# Replacing side chains in a minibinder against a four helix bundle protein

The target was a four helix bundle protein from a Calditrichota bacterium, or possibly one domain of it.

Target sequence: MRNYDLQERLICLSLSIIDLVKLIKKDFTGMHLSKQLIRSGTSITLNYGEAQNAESRSDFVHKLSIILKELRESFACIELLIRSNLLNNEAARRVQNEIDQMIAILYKSQQTALKNRKKS

Starting binder sequence: MTPFEILIDAKVEVIKNGGKDSDGILKMAKKIKKDAKALHDKLEKAGDPAYEDKIKELALAQATATLVIDLIEAYQEAAQ

A model of the two together, with the target as the first chain:
Amino acid sequence: MRNYDLQERLICLSLSIIDLVKLIKKDFTGMHLSKQLIRSGTSITLNYGEAQNAESRSDFVHKLSIILKELRESFACIELLIRSNLLNNEAARRVQNEIDQMIAILYKSQQTALKNRKKS
Amino acid sequence: MTPFEILIDAKVEVIKNGGKDSDGILKMAKKIKKDAKALHDKLEKAGDPAYEDKIKELALAQATATLVIDLIEAYQEAAQ
Repeated sequence: MRNYDLQERLICLSLSIIDLVKLIKKDFTGMHLSKQLIRSGTSITLNYGEAQNAESRSDFVHKLSIILKELRESFACIELLIRSNLLNNEAARRVQNEIDQMIAILYKSQQTALKNRKKS
Repeated sequence: MTPFEILIDAKVEVIKNGGKDSDGILKMAKKIKKDAKALHDKLEKAGDPAYEDKIKELALAQATATLVIDLIEAYQEAAQ
């Protein structure tokens, strides 16, 4: 259930998002989306810590859903920033690729947890 | 054109107008979010691997709609 390599990757992703926010052009849209990106991008690490301490398999699945939602919001937020010419796309696309990888990993973990519930 | 691309285009239009006359775009974004959620939940419940790509598209549409709605509302508040 717990994976220290996955926890480290999520921490590194959050740090990369913080660094990316420093590069955002801070007009009205940029300031608004920066606040959203910081919130969604840093909450993934906190919520993964809570998932590692889940009280049940059902609780674990639910907490993964929260993390997946935050990852998808982070991805979409970066895309909006790129398409608005508020963020250079080279570094941003590398961060988006890591977000996509984390979504794939956590989605599979969630599906495995759901199947194991049914196998009980 | 995907719901994601429609939402991106709508956001560009709101920014150009400074939030003016954005109620129609806001309503459209809320409808996209609601419809995407409904279909996402139905397909996810079905559990058919053939829908995996569509499920991903709909999840991204929901996230994008959420951000576009929040941005439009921020522009509308600032315009008052």

All the structures and binding effects here came from computation, and none from measurement.

## 1. p.Ala59Lys and p.Ala78Leu

The first candidate changed two alanines in helix 3 of the starting binder: Ala59, which lay against target Arg72, and Ala78, which touched target Phe28. Predicted binding hardly moved, so the starting binder remained the template, the best design so far. Both new side chains kept the old partners. Lys59 put a positive charge near target Arg72, with no evident net cost for the pair.

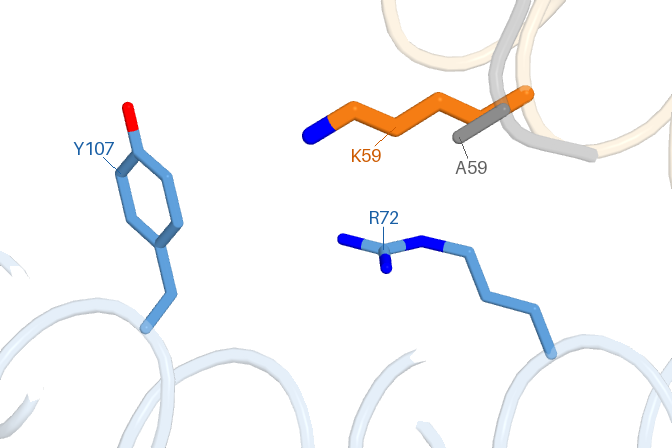
Here is p.Ala59Lys, with the old side chain in gray, the new one in orange, and target Arg72 and Tyr107 in blue. Only one of the repeated predictions is pictured each time, with dashes for its possible hydrogen bonds; the description keeps to bonds found in a majority of the models.

## 2. p.Ala63Phe

One turn along, binder Ala63 sat against target Arg72 and Glu73. Phenylalanine there was strongly disfavored by the calculation. The ring met the same two residues, but binder Leu60 lost target Phe75. New contacts elsewhere, including a salt bridge from binder Glu44 to target Arg72, did not compensate. The rigid ring probably disturbed the fit between the helices.

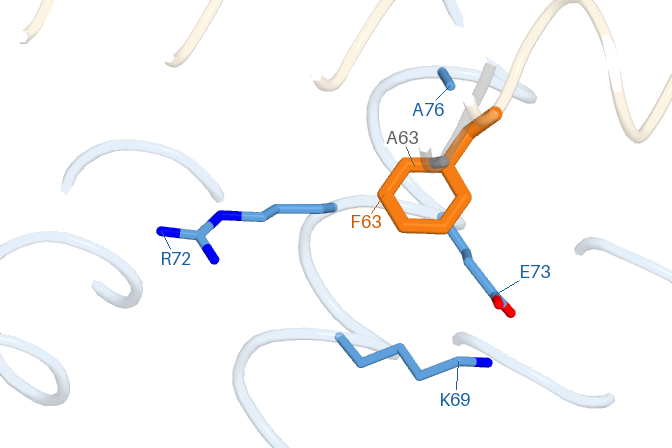
The replacement p.Ala63Phe appears with target Lys69, Arg72, Glu73 and Ala76.

## 3. p.Val68Thr and p.Tyr75Leu

Binder Val68 touched target Leu80, while binder Tyr75 rested on target Phe28 and hydrogen-bonded to target Thr29. With both replaced, the candidate was predicted to bind far worse. Thr68 had no lasting partner, and Leu75 kept Phe28 but could not make the hydrogen bond. Binder Lys11 also lost its bond to target Ser84. These losses plausibly outweighed some new packing elsewhere, though neither replacement could be blamed alone.

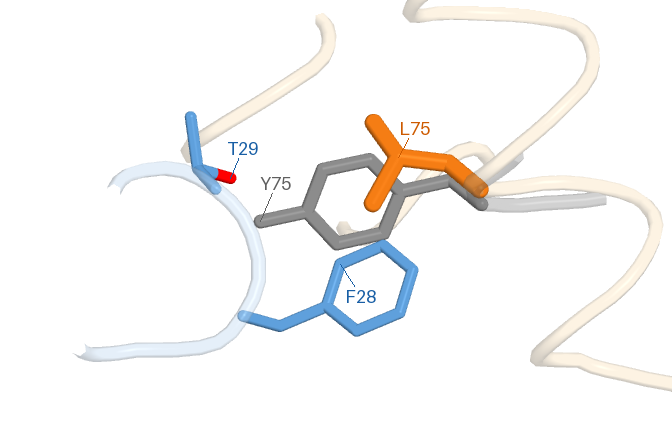
Target Phe28 and Thr29 are drawn beside p.Tyr75Leu.

## 4. p.Ala63Arg

What about arginine in place of binder Ala63, next to target Arg72 and Glu73? The calculation had no real preference, and the template stayed. Arg63 kept both contacts and reached target Lys69, despite their like charges. Its flexible chain could presumably bend into space that a ring could not use.

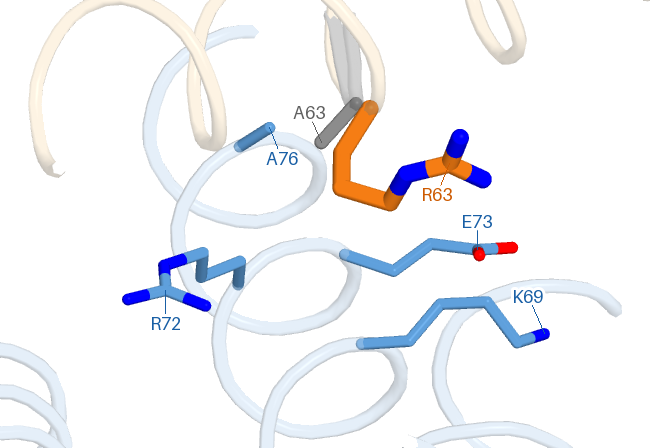
This view shows p.Ala63Arg among target Lys69, Arg72, Glu73 and Ala76.

## 5. p.Ala63Tyr

The same binder alanine, still against target Arg72 and Glu73, next became tyrosine. This candidate underperformed badly in silico. The binder shifted, leaving Tyr63 against target Gln36, Glu73 and Cys77. Binder Lys56 gained a salt bridge to target Asp100, but binder Ile8, Leu60 and Leu67 lost target Leu80, Phe75 and Gln36, respectively. Again, an aromatic ring seemed too bulky and stiff for the site.

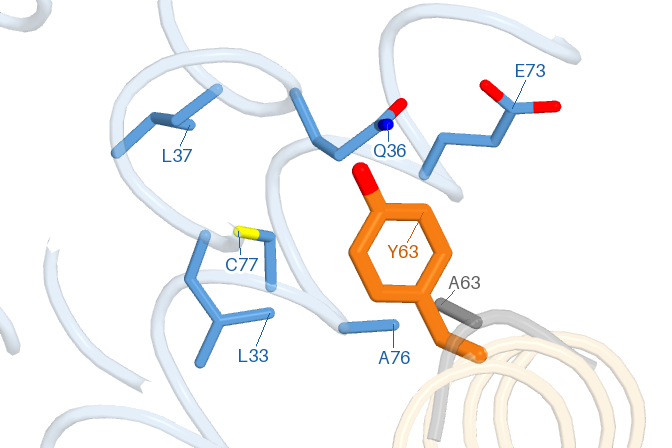
With the old binder laid onto the new pose, p.Ala63Tyr is shown near target Gln36, Glu73 and Cys77.

## 6. p.Thr64Ser

Binder Thr64 only grazed target Ala76, and serine removed a single methyl group. The replacement was predicted to diminish binding sharply. Ser64 still grazed Ala76, and binder Ala74 gained target His32, so the contacts did not explain the drop.

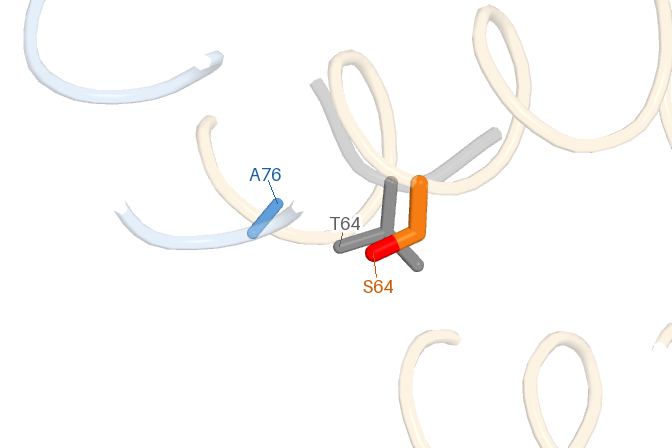
Target Ala76 is shown next to p.Thr64Ser.

## 7. p.Leu71Ile

Binder Leu71, which lay across target Thr29 and His32, was exchanged for its isomer. The result was expected to be a weaker binder. Ile71 touched both residues too, so the cause may have been shape: isoleucine branches closer to the backbone and suits a helix less well.

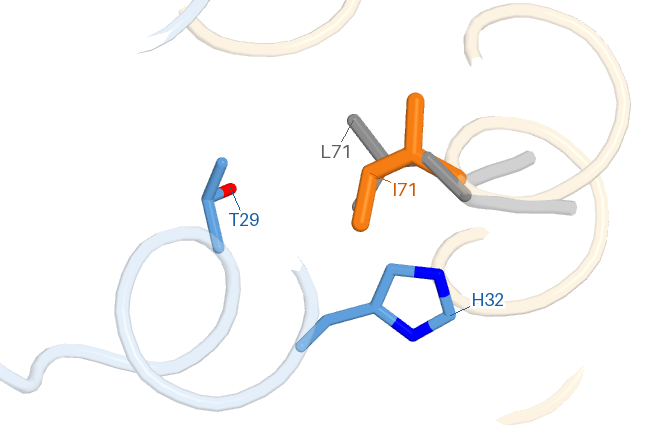
Here p.Leu71Ile is seen with target Thr29 and His32.

## 8. p.Ile8Thr and p.Ala63Met

In the binder's helix 1, Ile8 contacted target Leu80 and Arg83; in helix 3, Ala63 contacted target Arg72 and Glu73. Replacing both was disfavored by the calculation. Met63 added target Lys69, while Thr8 kept only Arg83. Losing hydrophobic contact with Leu80 was a plausible cause, but the two effects could not be separated.

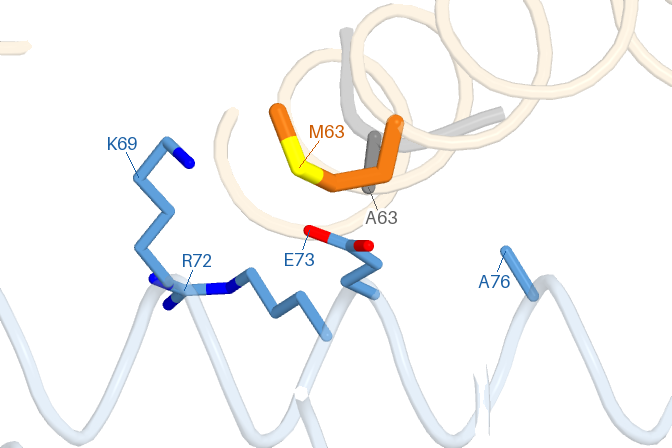
The close-up shows p.Ala63Met with target Lys69, Arg72, Glu73 and Ala76.

## 9. p.Ile15Leu and p.Asp70Gln

Binder Ile15 touched target Thr29, and binder Asp70 brushed target His32 and Gln36. The doubly replaced candidate was predicted to bind about as well as the template and was not kept. Leu15 preserved its contact, and Gln70 hydrogen-bonded to Gln36. Such a bond may earn little when water can satisfy both partners.

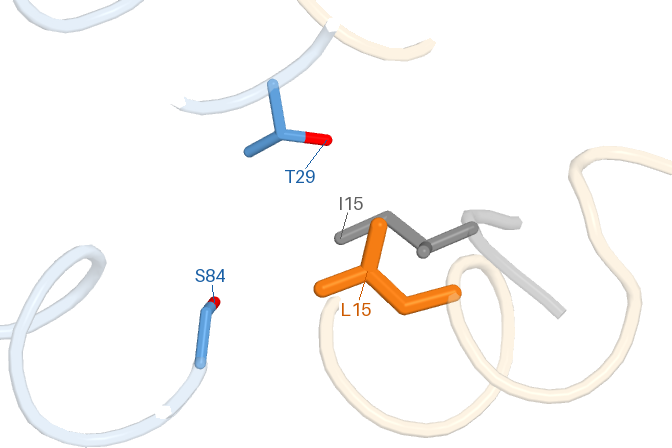
Target Thr29 and Ser84 accompany p.Ile15Leu.

## 10. p.Ile8Tyr

This time binder Ile8, lying against target Leu80 and Arg83, became tyrosine. The candidate outperformed the template in silico and took its place. Tyr8 gave up Leu80 in this model, but stayed against Arg83 and hydrogen-bonded to its backbone. That bond, impossible for an isoleucine side chain, may have helped in this particular setting.

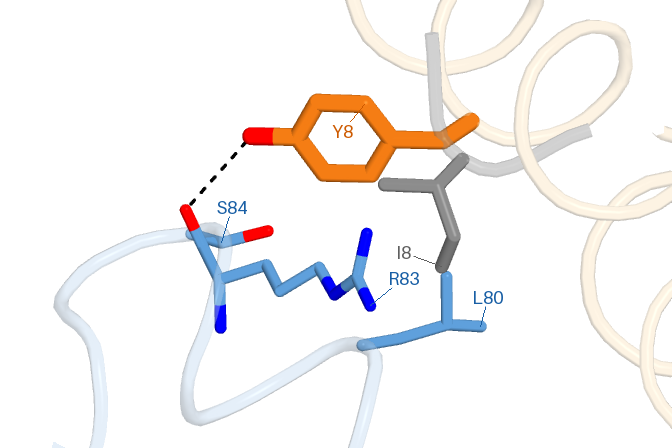
The replacement p.Ile8Tyr is drawn with target Leu80, Arg83 and Ser84.

## 11. p.Ala59Glu

On the template now carrying Tyr8, glutamate replaced binder Ala59, the neighbor of target Arg72. It was predicted to diminish binding. Yet Glu59 kept the contact and formed a salt bridge with Arg72, so the contacts gave no explanation. Pairing opposite charges did not guarantee a predicted gain.

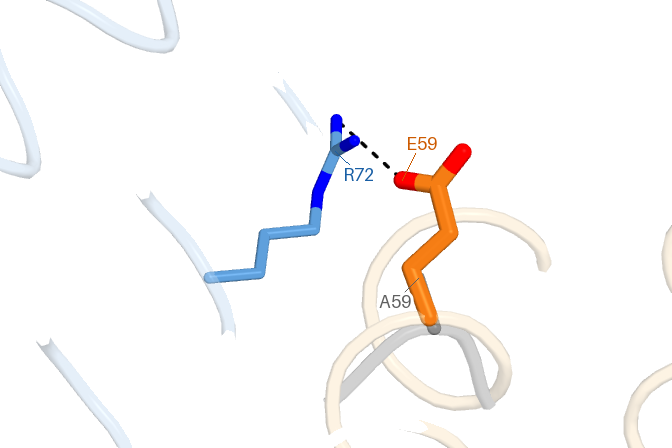
Here p.Ala59Glu appears beside target Arg72.

## 12. p.Ala74Leu

Near the end of helix 3, binder Ala74 touched target Phe28. With leucine there, the candidate was expected to be a much weaker binder. Leu74 still met Phe28, but the binder moved: its Lys11 left target Leu80, and its Ala63 left target Arg72 and Glu73, while contacts formed with target Phe75, Asp100 and Tyr107. Leucine was probably large enough to lever the binder out of position.

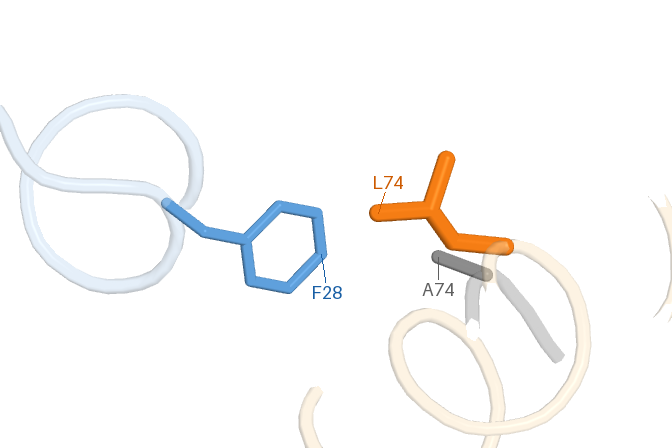
Target Phe28 is shown with p.Ala74Leu, the old binder overlaid on the new pose.

## 13. p.Lys11Ala and p.Asp70Asn

Binder Lys11 lay on target Leu80 and hydrogen-bonded to target Ser84, while binder Asp70 skimmed target His32 and Gln36. Together, the two replacements were predicted to boost binding, and both entered the template. Ala11 kept Leu80 without the hydrogen bond, Asn70 remained peripheral, and binder Leu67 traded target Gln36 for Leu33. Removing two charges may have made the interface cheaper to bury, but neither replacement was tested alone.

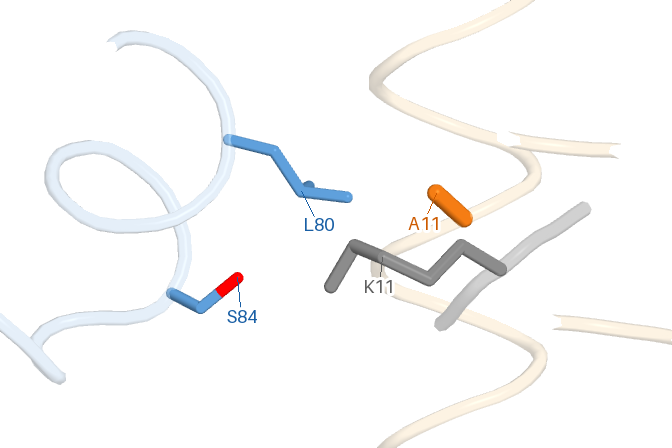
This view shows p.Lys11Ala with target Leu80 and Ser84.

## 14. p.Glu52Thr

Binder Glu52 leaned on target Tyr107. Threonine left predicted binding essentially unchanged and was not carried forward. Thr52 touched the same ring, suggesting that this contact did not need a negative charge.

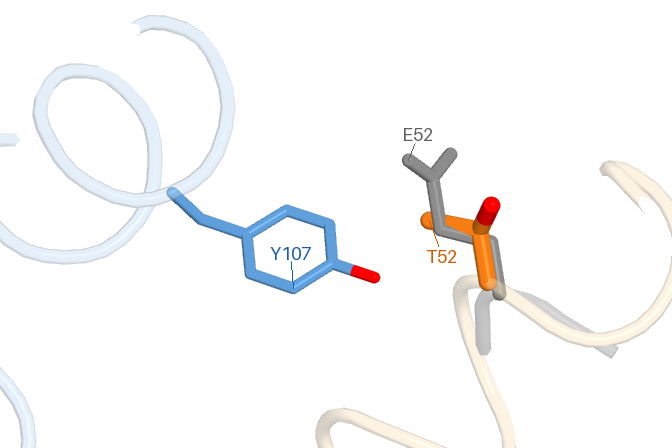
Target Tyr107 is drawn alongside p.Glu52Thr.

## 15. p.Tyr8Ile

In the current template, binder Tyr8 contacted target Glu79, Leu80 and Arg83. Restoring isoleucine was favored by the calculation, and this candidate became the template. Ile8 held the same partners, and binder Phe4 gained target Phe75, Ala76 and Glu79, although binder Leu67 lost target Leu33 and binder Leu71 lost target Thr29.

Why the reversal? With Ala11 and Asn70 in the binder, Tyr8 no longer showed its backbone hydrogen bond, and the smaller isoleucine may have let helix 1 settle more snugly. The preferred side chain apparently depended on its surroundings.

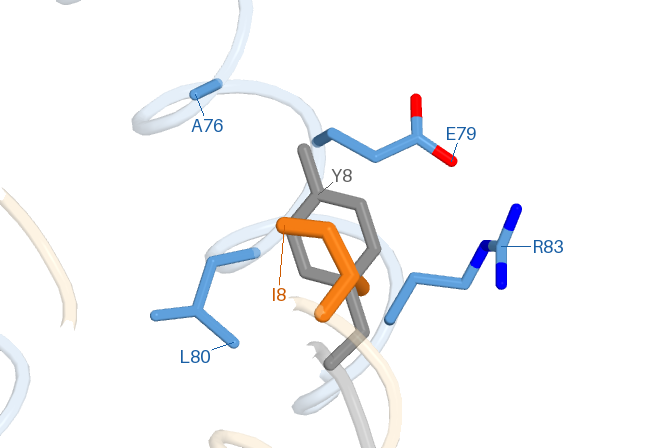
Here p.Tyr8Ile is seen among target Ala76, Glu79, Leu80 and Arg83.

## 16. p.Ala78Leu

Binder Ala78, beside target Phe28, was now replaced on its own. The candidate performed on a par with the template in silico and was set aside. Leu78 reached no new partner, so its extra bulk seemed to add little.

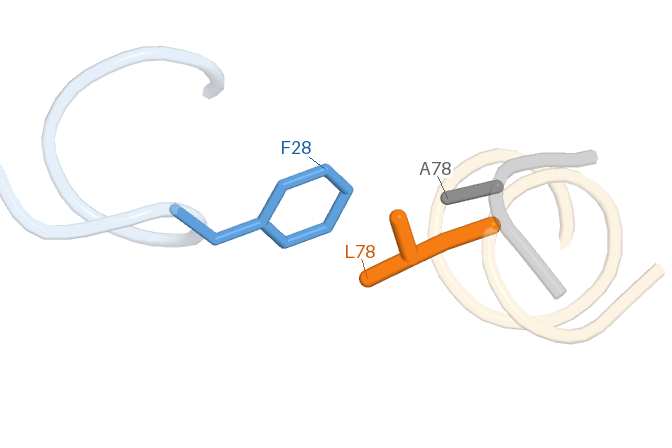
The close-up pairs p.Ala78Leu with target Phe28.

## 17. p.Ala74Thr

In this template, binder Ala74 rested against target His32. Threonine was neither favored nor disfavored by the calculation, so alanine stayed. Thr74 touched target Phe28 and His32 and hydrogen-bonded to the histidine, but binder Leu71 lost its own contact with His32. Threonine, smaller than leucine, appeared to fit, with the gain and loss perhaps canceling.

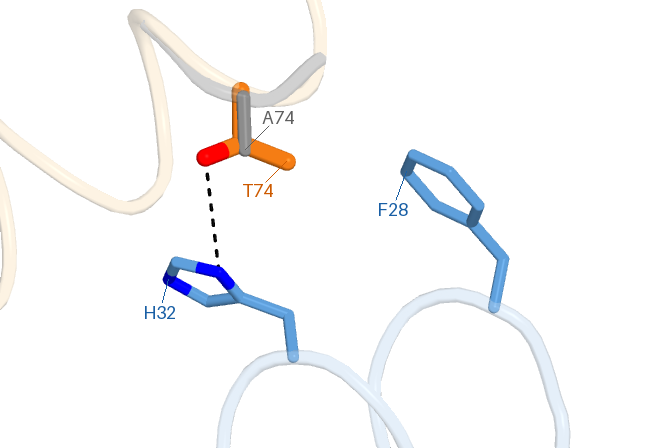
Target Phe28 and His32 are shown with p.Ala74Thr.

## What this target wanted from a binder

The best design was candidate 15: MTPFEILIDAAVEVIKNGGKDSDGILKMAKKIKKDAKALHDKLEKAGDPAYEDKIKELALAQATATLVINLIEAYQEAAQ

It differed from the start only by p.Lys11Ala and p.Asp70Asn, yet it was predicted to bind far better, with a confidently modelled interface.

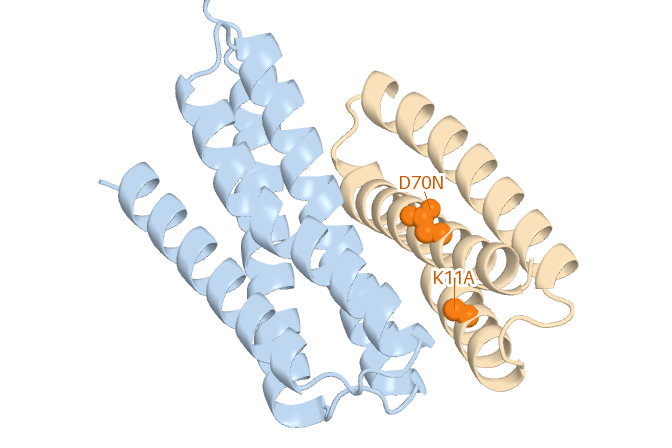
The whole final complex shows the target in pale blue, the binder in pale orange, and the side chains that differ from the start as orange spheres.

Two binder helices carried that interface. In helix 1, Phe4, Ile8, Ala11, Val12 and Ile15 covered the target from Phe75 to Ser84, and binder Asp9 formed a salt bridge with target Arg83. In helix 3, Ala59, Leu60 and Ala63 met target Arg72, while Thr64 and Leu67 together covered target Ala76, Cys77 and Leu80. At one end, binder Glu52 and Lys56 touched target Tyr107; at the other, binder Leu71, Ala74, Tyr75 and Ala78 gathered around target Phe28, Thr29 and His32.

The predictions favored a close-fitting, largely nonpolar binder face, with uncharged Ala11 and Asn70 taken together and, in their presence, isoleucine at position 8. They favored keeping Thr64, Leu71 and the pair of Val68 and Tyr75, and tolerated the changes tried at 52 and 78. They disfavored aromatic rings at 63, leucine at 74 and glutamate at 59, all places where alanine sufficed. A new salt bridge or hydrogen bond was no reliable route to better predicted binding; preserving the fit of the helices appeared to matter more.